Student: How does a small protein grip a site where lysines and arginines lie alongside acidic groups, aromatic rings and open loops? The target is a bacterial NADAR domain-containing protein, and the design is a 66-residue minibinder.

The target's sequence: MAIYFYSSREKPYGCFSNFSAHGLTLDGVWWPTSEHYFQAQKFVGTPHADQIRQVKLPKDAARLGRQRTRPLRPDWEAVKDDVMRQAVLCKFETHADIQDILLSTGNQDLVENAPGDYYWGCGQNGTGKNMLGKILMEVRERLRAG

The starting binder: KLSEAELEELEEAEDDAYDAFEEEFGAPEALFHIDDPGEVLKVFEDMGLKSPAYQRFREIYNRFYA

Backbone model:
């Protein structure tokens, strides 16, 4: 039976959302949520990345990440999965309580119930790629092995 | 190929539509990782967003891309 998650406020699986308030340190830099890190990586090497890191709410990080007046890194489509993978791994390595929640899901499929997101989530009719769910399951297996 | 001013106009309209979506349907996590404004517009349409902010976003998008 699949586990569906969406809102960071849901229990017990809200921690699977990039909006959950679980900060992480990557390459010596602290990020308030994995969403801040993900969106900032679109603009690595520019002041926009630091602007995104400094906003308080992950929804504001996402808003800044959608801005098209700023140059997107040219390889974004090639790296975005690894960026998400690195953020998710670091987040769940950092916080033992949510690591326990992730491991408690055993071998169940994890699905981001995001009807508007056909790449990261399930899409409206369940035809989405569910890449965030796939990355969570991959991280679950890595943490179980280690 | 849109100018900086055109991109800013579209971004403002999109942000306003996102705010209207959040107000009507709740949950900040309704914000999506969708980069393409046409796909965002379609989601708002499919979810039944009818606010003036949605209508303005649709009109601006169609002016630039239709």
């Amino acid at each position: 039976m699949a586990i569906y998650f969406y809102s960071s406020r849901e229990k017990p699986y809200g921690c699977f959302s990039n909006f959950s308030a679980h900060g992480l340190t990557l390459d010596g830099v602290w990020w308030p949520t994995s969403e801040h890190y993900f969106q900032a990586q679109k603009f690595v090497g520019t002041p926009h990345a630091d602007q995104i890191r400094q906003v308080k709410l992950p929804k504001d990080a996402a808003r800044l990440g959608r801005q098209r007046t700023r140059p997107l890194r040219p390889d974004w489509e090639a790296v975005k999965d690894d960026v998400m993978r690195q953020a998710v791994l670091c987040k769940f390595e950092t916080h033992a309580d949510i690591q326990d929640i992730l491991l408690s899901t055993g071998n169940q499929d994890l699905v981001e119930n995001a009807p508007g997101d056909y790449y990261w989530g399930c899409g409206q009719n369940g035809t989405g790629k569910n890449m965030l769910g796939k990355i969570l399951m991959e991280v679950r297996e890595r943490l179980r092995a280690g | 190929k849109l100018s900086e001013a055109e991109l800013e106009e579209l971004e403002e309209a999109e942000d306003d539509a996102y705010d209207a979506f959040e107000e009507e349907f709740g949950a900040p996590e309704a914000l999506f990782h969708i980069d393409d404004p046409g796909e965002v517009l379609k989601v708002f349409e499919d979810m039944g967003l009818k606010s003036p902010a949605y209508q303005r976003f649709r009109e601006i998008y169609n002016r630039f891309y239709a």

Tutor: It has to suit both charge and shape, and repay the cost of stripping water from polar groups. Every complex here is modeled, and every binding outcome is predicted from those models, not measured. Each mutant is compared with the incumbent, the best design so far.

Student: Suppose the starting binder acquires Y18W. Which way does predicted binding move?

Tutor: Probably nowhere. Binder Tyr18, in the first helix, rests against target Arg66, and tryptophan does the same. Either ring can lie along an arginine, which may explain the tie. The binder's loop gains contacts with target Tyr6 and Glu112, but the starting design remains the incumbent.

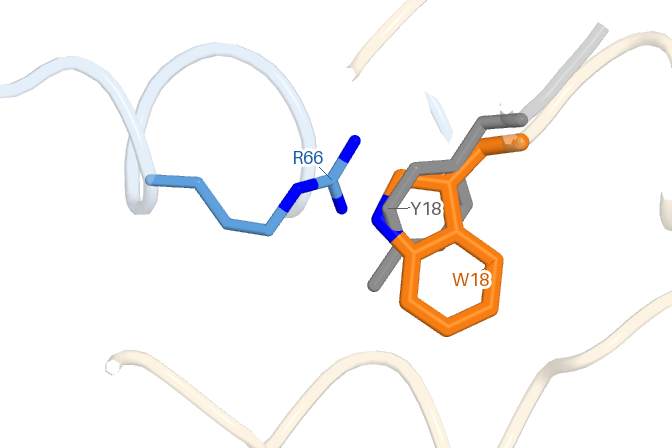
Y18W beside target Arg66, with the old side chain in gray, the new one in orange and target residues in blue. Each close-up shows one of several predicted models, with close polar atoms joined by dashes; some don't hold up in repeat predictions, and the text doesn't count them.

Student: Is the P28A mutant expected to bind more tightly or more loosely?

Tutor: Neither; it should bind about as well. In the binder's loop, neither proline nor alanine holds a steady target contact here. Binder Phe32 newly meets target Ala62, and binder His33 meets target Asn18, without evident benefit. Proline stays.

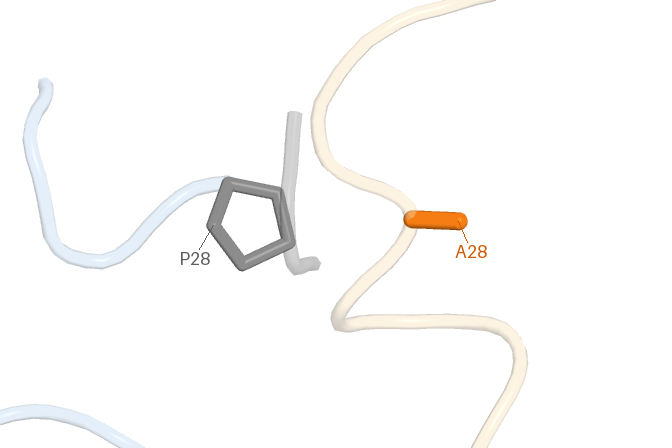
P28A, with the old binder laid onto the new pose and no target residue near enough to draw.

Student: Does E4H compromise predicted binding?

Tutor: No, it's a computed improvement, and this mutant becomes the incumbent. Binder Glu4, early in the first helix, only grazes target Thr69, whereas histidine settles against it. The ring plausibly offers that target loop a broader surface.

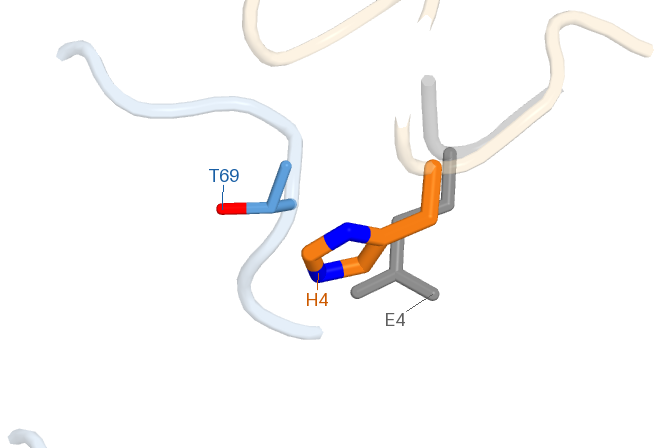
E4H beside target Thr69.

Student: Is D15E bad news for modeled binding?

Tutor: Neither good nor bad, by the prediction. In the binder's first helix, both acids lie against target Arg63 and form salt bridges with it and Arg66. Flexible arginines can presumably accommodate either length. Binder Glu29 loses its packing against target Ser8, and Asp15 is retained.

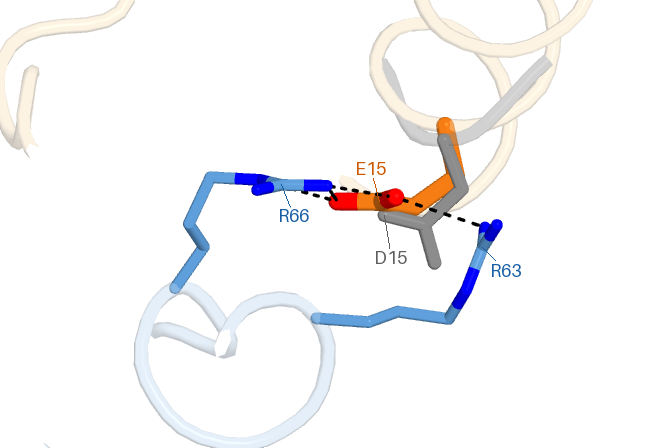
D15E with target Arg63 and Arg66.

Student: Does the L7W mutant lose predicted affinity?

Tutor: Yes, the model has it losing affinity, so leucine stays. Binder Leu7, in the first helix, sits against target Arg68 and Thr69, as does tryptophan. The bulkier ring finds no new partner, and binder Glu29 again stops packing against target Ser8. A nudged pose is possible, but the contacts give no clear cause.

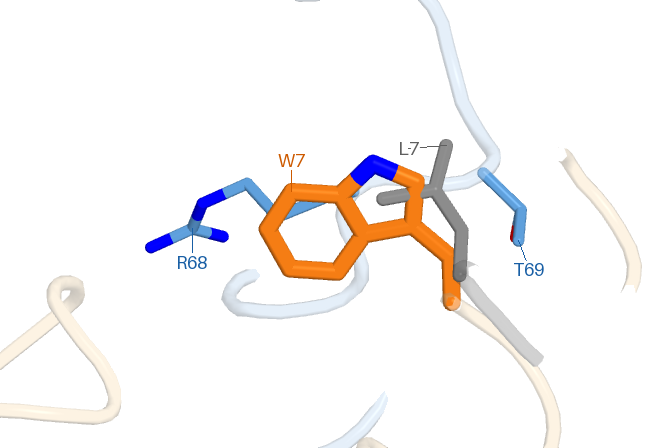
L7W with target Arg68 and Thr69.

Student: If the incumbent acquires E11D, where does computed binding go?

Tutor: Upward, most likely, and the substitution is carried forward. In the binder's first helix, both acids press against target Gln67 and Arg68 and hydrogen-bond to the Arg68 backbone. Aspartate gives up glutamate's bond to the target Thr69 backbone but adds a salt bridge with Arg68. The shorter side chain seems to put its charge where it can engage that arginine's backbone and side chain together.

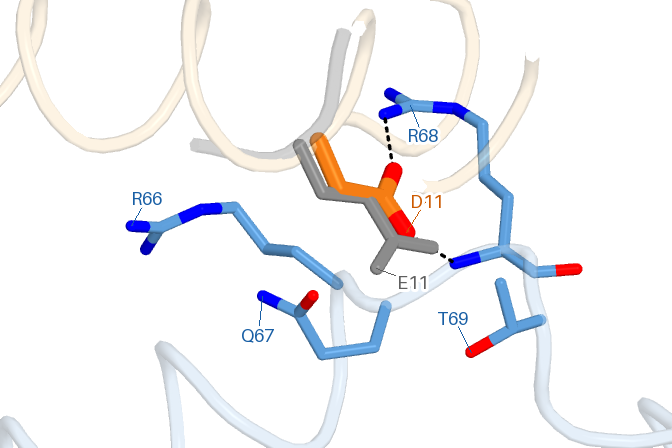
E11D with target Arg66, Gln67, Arg68 and Thr69.

Student: Does the M47Y mutant come out tighter or looser in the prediction?

Tutor: Neither; it is expected to bind about as well. Binder Met47, in the second helix, leans on target Pro115, which tyrosine only brushes. That contact apparently matters little, and methionine remains.

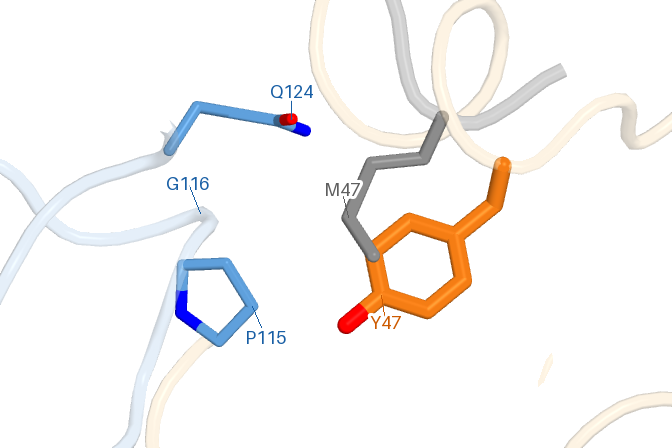
M47Y with target Pro115, Gly116 and Gln124.

Student: Does D11L compromise modeled binding relative to the incumbent?

Tutor: Yes, the predicted damage is severe. Leucine keeps the contact with target Gln67 but loses the packing, backbone hydrogen bond and salt bridge that binder Asp11 makes with target Arg68. Leucine branches much as aspartate does, so the missing carboxylate is the likely cause. Aspartate stays.

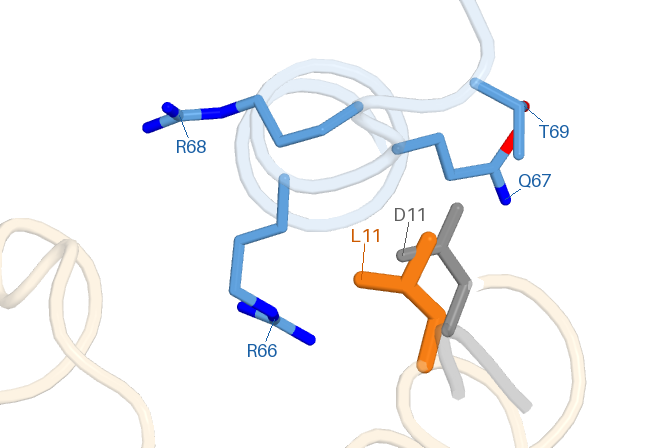
D11L with target Arg66, Gln67, Arg68 and Thr69.

Student: Is P37I bad news for expected binding?

Tutor: Yes, the prediction is unfavorable, and proline is kept. Binder Pro37, in the second helix, touches target Arg68, and so does isoleucine. Elsewhere, binder Asp15 and Asp19 lose their salt bridges to target Arg63, and binder Asp35 loses its backbone hydrogen bond to target Arg68. New contacts between binder His33 and target Asn18 don't appear to compensate. Proline's rigidity may help hold the loop and helices in register.

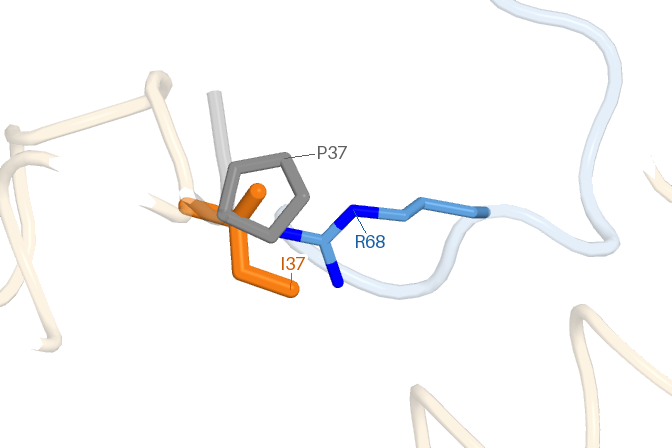
P37I beside target Arg68.

Student: Does the A27T mutant lose computed affinity?

Tutor: No, affinity is predicted to be preserved. Binder Ala27, in the loop, hydrogen-bonds through its backbone to target Tyr6, while threonine merely skims target Tyr6 and Phe19. Binder Leu10 gains contact with target Arg68, perhaps offsetting the loss. The incumbent is unchanged.

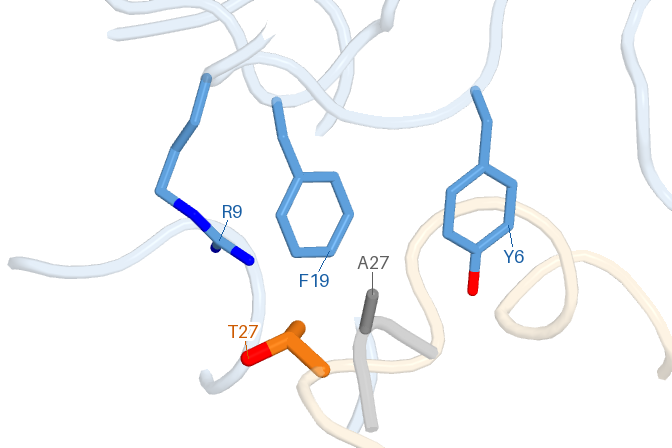
A27T with target Tyr6, Arg9 and Phe19.

Student: Imagine F32L and H33R arriving together. Which way does predicted binding move?

Tutor: Downward, most likely, so neither is kept. In the binder's loop, Phe32 touches target Gly116, whereas leucine meets target Phe19, Lys59 and Ala62. Binder His33 nestles among target Glu35, Phe38 and Trp120, hydrogen-bonding to Glu35 and, through its backbone, to Asp117. Arginine keeps the Trp120 contact but trades the rest for salt bridges to target Glu112 and Asp117. Those may be a poor exchange for histidine's fit, though either substitution could be responsible.

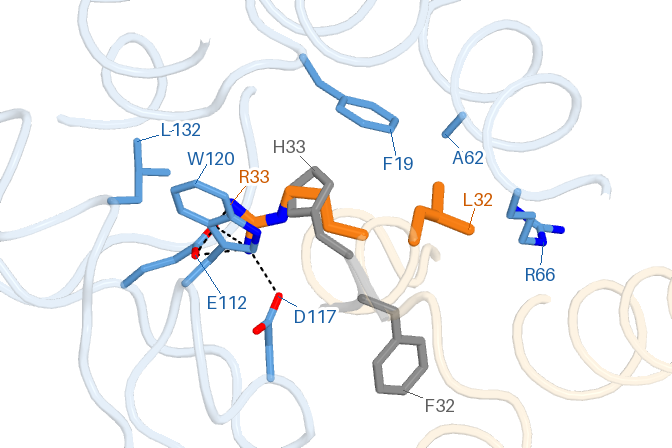
F32L and H33R with target residues including Phe19, Ala62, Glu112, Asp117 and Trp120.

Student: With Y18W and A30G combined, is modeled binding tighter or looser?

Tutor: Tighter than the incumbent's, by the prediction, and both are carried forward. Binder Trp18 lies on target Arg66 as tyrosine does. In the binder's loop, Ala30 rests on target Glu112, while glycine only lightly touches target Tyr6, Glu112 and Asp117. Binder Leu10, Phe32 and His33 gain contacts with target Arg68, Arg66 and Asn18, respectively. Glycine's backbone freedom may let the loop settle better. Y18W alone is neutral in the starting design, but A30G is never seen alone, so the gain could need both.

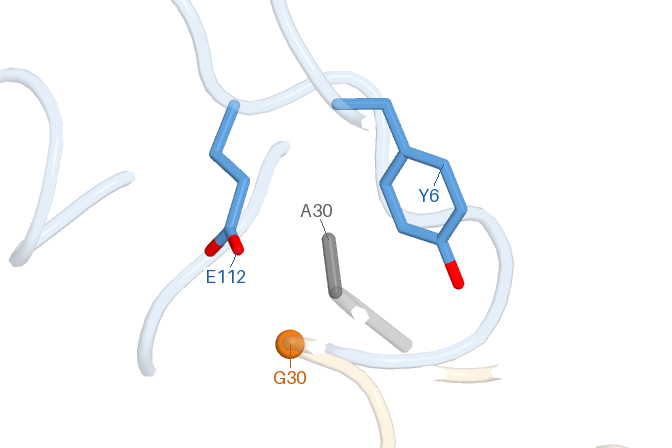
A30G with target Tyr6 and Glu112.

Student: Do D11V and L31R together compromise predicted binding?

Tutor: Yes, drastically, and the model cannot place this mutant reliably, so there are no new contacts to read. In the incumbent, Asp11 bonds to target Arg68 and Thr69, and loop residue Leu31 lies against target Tyr6. Given D11L, losing the carboxylate is a reasonable suspect, but the arginine's share is unknown. Both are dropped.

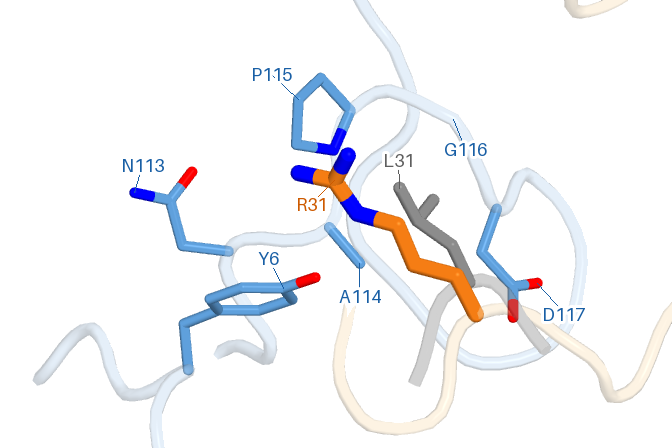
L31R with target Tyr6 and the stretch from Asn113 to Asp117.

Student: Is F32D bad news for computed binding?

Tutor: Yes, very bad news in the prediction. In this incumbent, Phe32 fits against target Phe19, Lys59, Ala62 and Arg66. Of those, aspartate keeps only Phe19, and its charge lands near target Glu35. It gains a backbone hydrogen bond to target Gln39, while binder Pro28 loses one to target Tyr6. Despite the basic residues nearby, this spot seems to suit a ring that can cover their hydrocarbon stems. Phenylalanine stays.

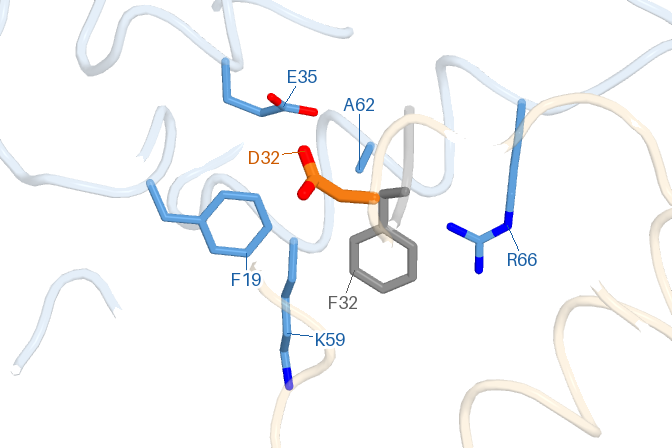
F32D with target Phe19, Glu35, Lys59, Ala62 and Arg66.

Student: Does the mutant with D19K and E22D lose predicted affinity?

Tutor: Yes, modeled affinity falls, and neither is adopted. Along the binder's first helix, Asp19 forms a salt bridge with target Arg63, and Glu22 with target Lys59. Neither replacement holds a lasting contact. Lysine reverses the charge and aspartate may fall short of its partner, but their effects cannot be separated.

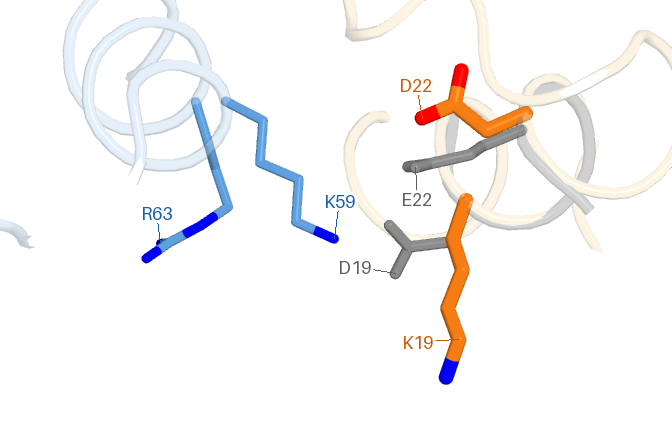
D19K and E22D with target Lys59 and Arg63.

Student: If the incumbent takes on L31V, where does expected binding go?

Tutor: Downward, most likely, so leucine remains. Binder Leu31 rests on target Tyr6, whereas valine just grazes target Asp117. Binder Pro28 loses its backbone bond to that tyrosine, and binder Phe32 leaves target Arg66. The shorter, beta-branched side chain may unsettle the loop, despite new salt bridges from binder Glu14 and Glu29 to target Arg66 and Arg9, respectively.

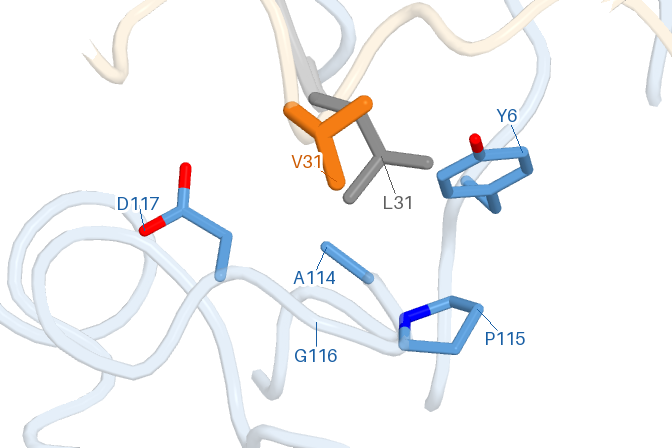
L31V with target Tyr6 and the stretch from Ala114 to Asp117.

Student: Which design comes out best overall?

Tutor: The one carrying E4H, E11D, Y18W and A30G. It is predicted to bind far better than the start, with a confidently modeled interface.

Its sequence: KLSHAELEELDEAEDDAWDAFEEEFGAPEGLFHIDDPGEVLKVFEDMGLKSPAYQRFREIYNRFYA

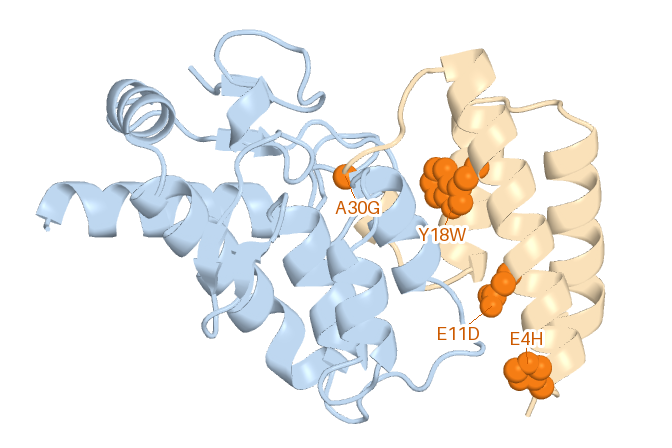
The whole final complex, with the target pale blue, the binder pale orange and the side chains that differ from the start as orange spheres.

Student: What does this target want from a binder?

Tutor: The predictions favor an acidic helix facing the target's basic stretch. Binder Asp11 is central, engaging target Arg68 and the neighboring backbone. Binder Glu14, Asp15, Asp19 and Glu22 pair with target Arg68, Arg66, Arg63 and Lys59, respectively, and either acid serves at position 15. Binder His4 suits target Thr69, and an aromatic ring at binder position 18 covers target Arg66.

In the binder's loop, they favor close fit: Leu31 against target Tyr6, Phe32 against target Phe19 and Ala62, and His33 bonded to target Glu35 and Asn18. Binder Glu29 hydrogen-bonds to target Ser8 and Ser17, and binder Asp35 pairs with target Lys42, though neither is varied. The binder's Gly30 is favored in company with Trp18, as is Pro37 just beyond the loop.

On the binder, the predictions argue most strongly against a hydrophobic residue at 11 or an acid at 32. They also disfavor tryptophan at 7, valine at 31, isoleucine at 37, and the pairs F32L with H33R and D19K with E22D. An added salt bridge seems worth little when the loop loses its fit.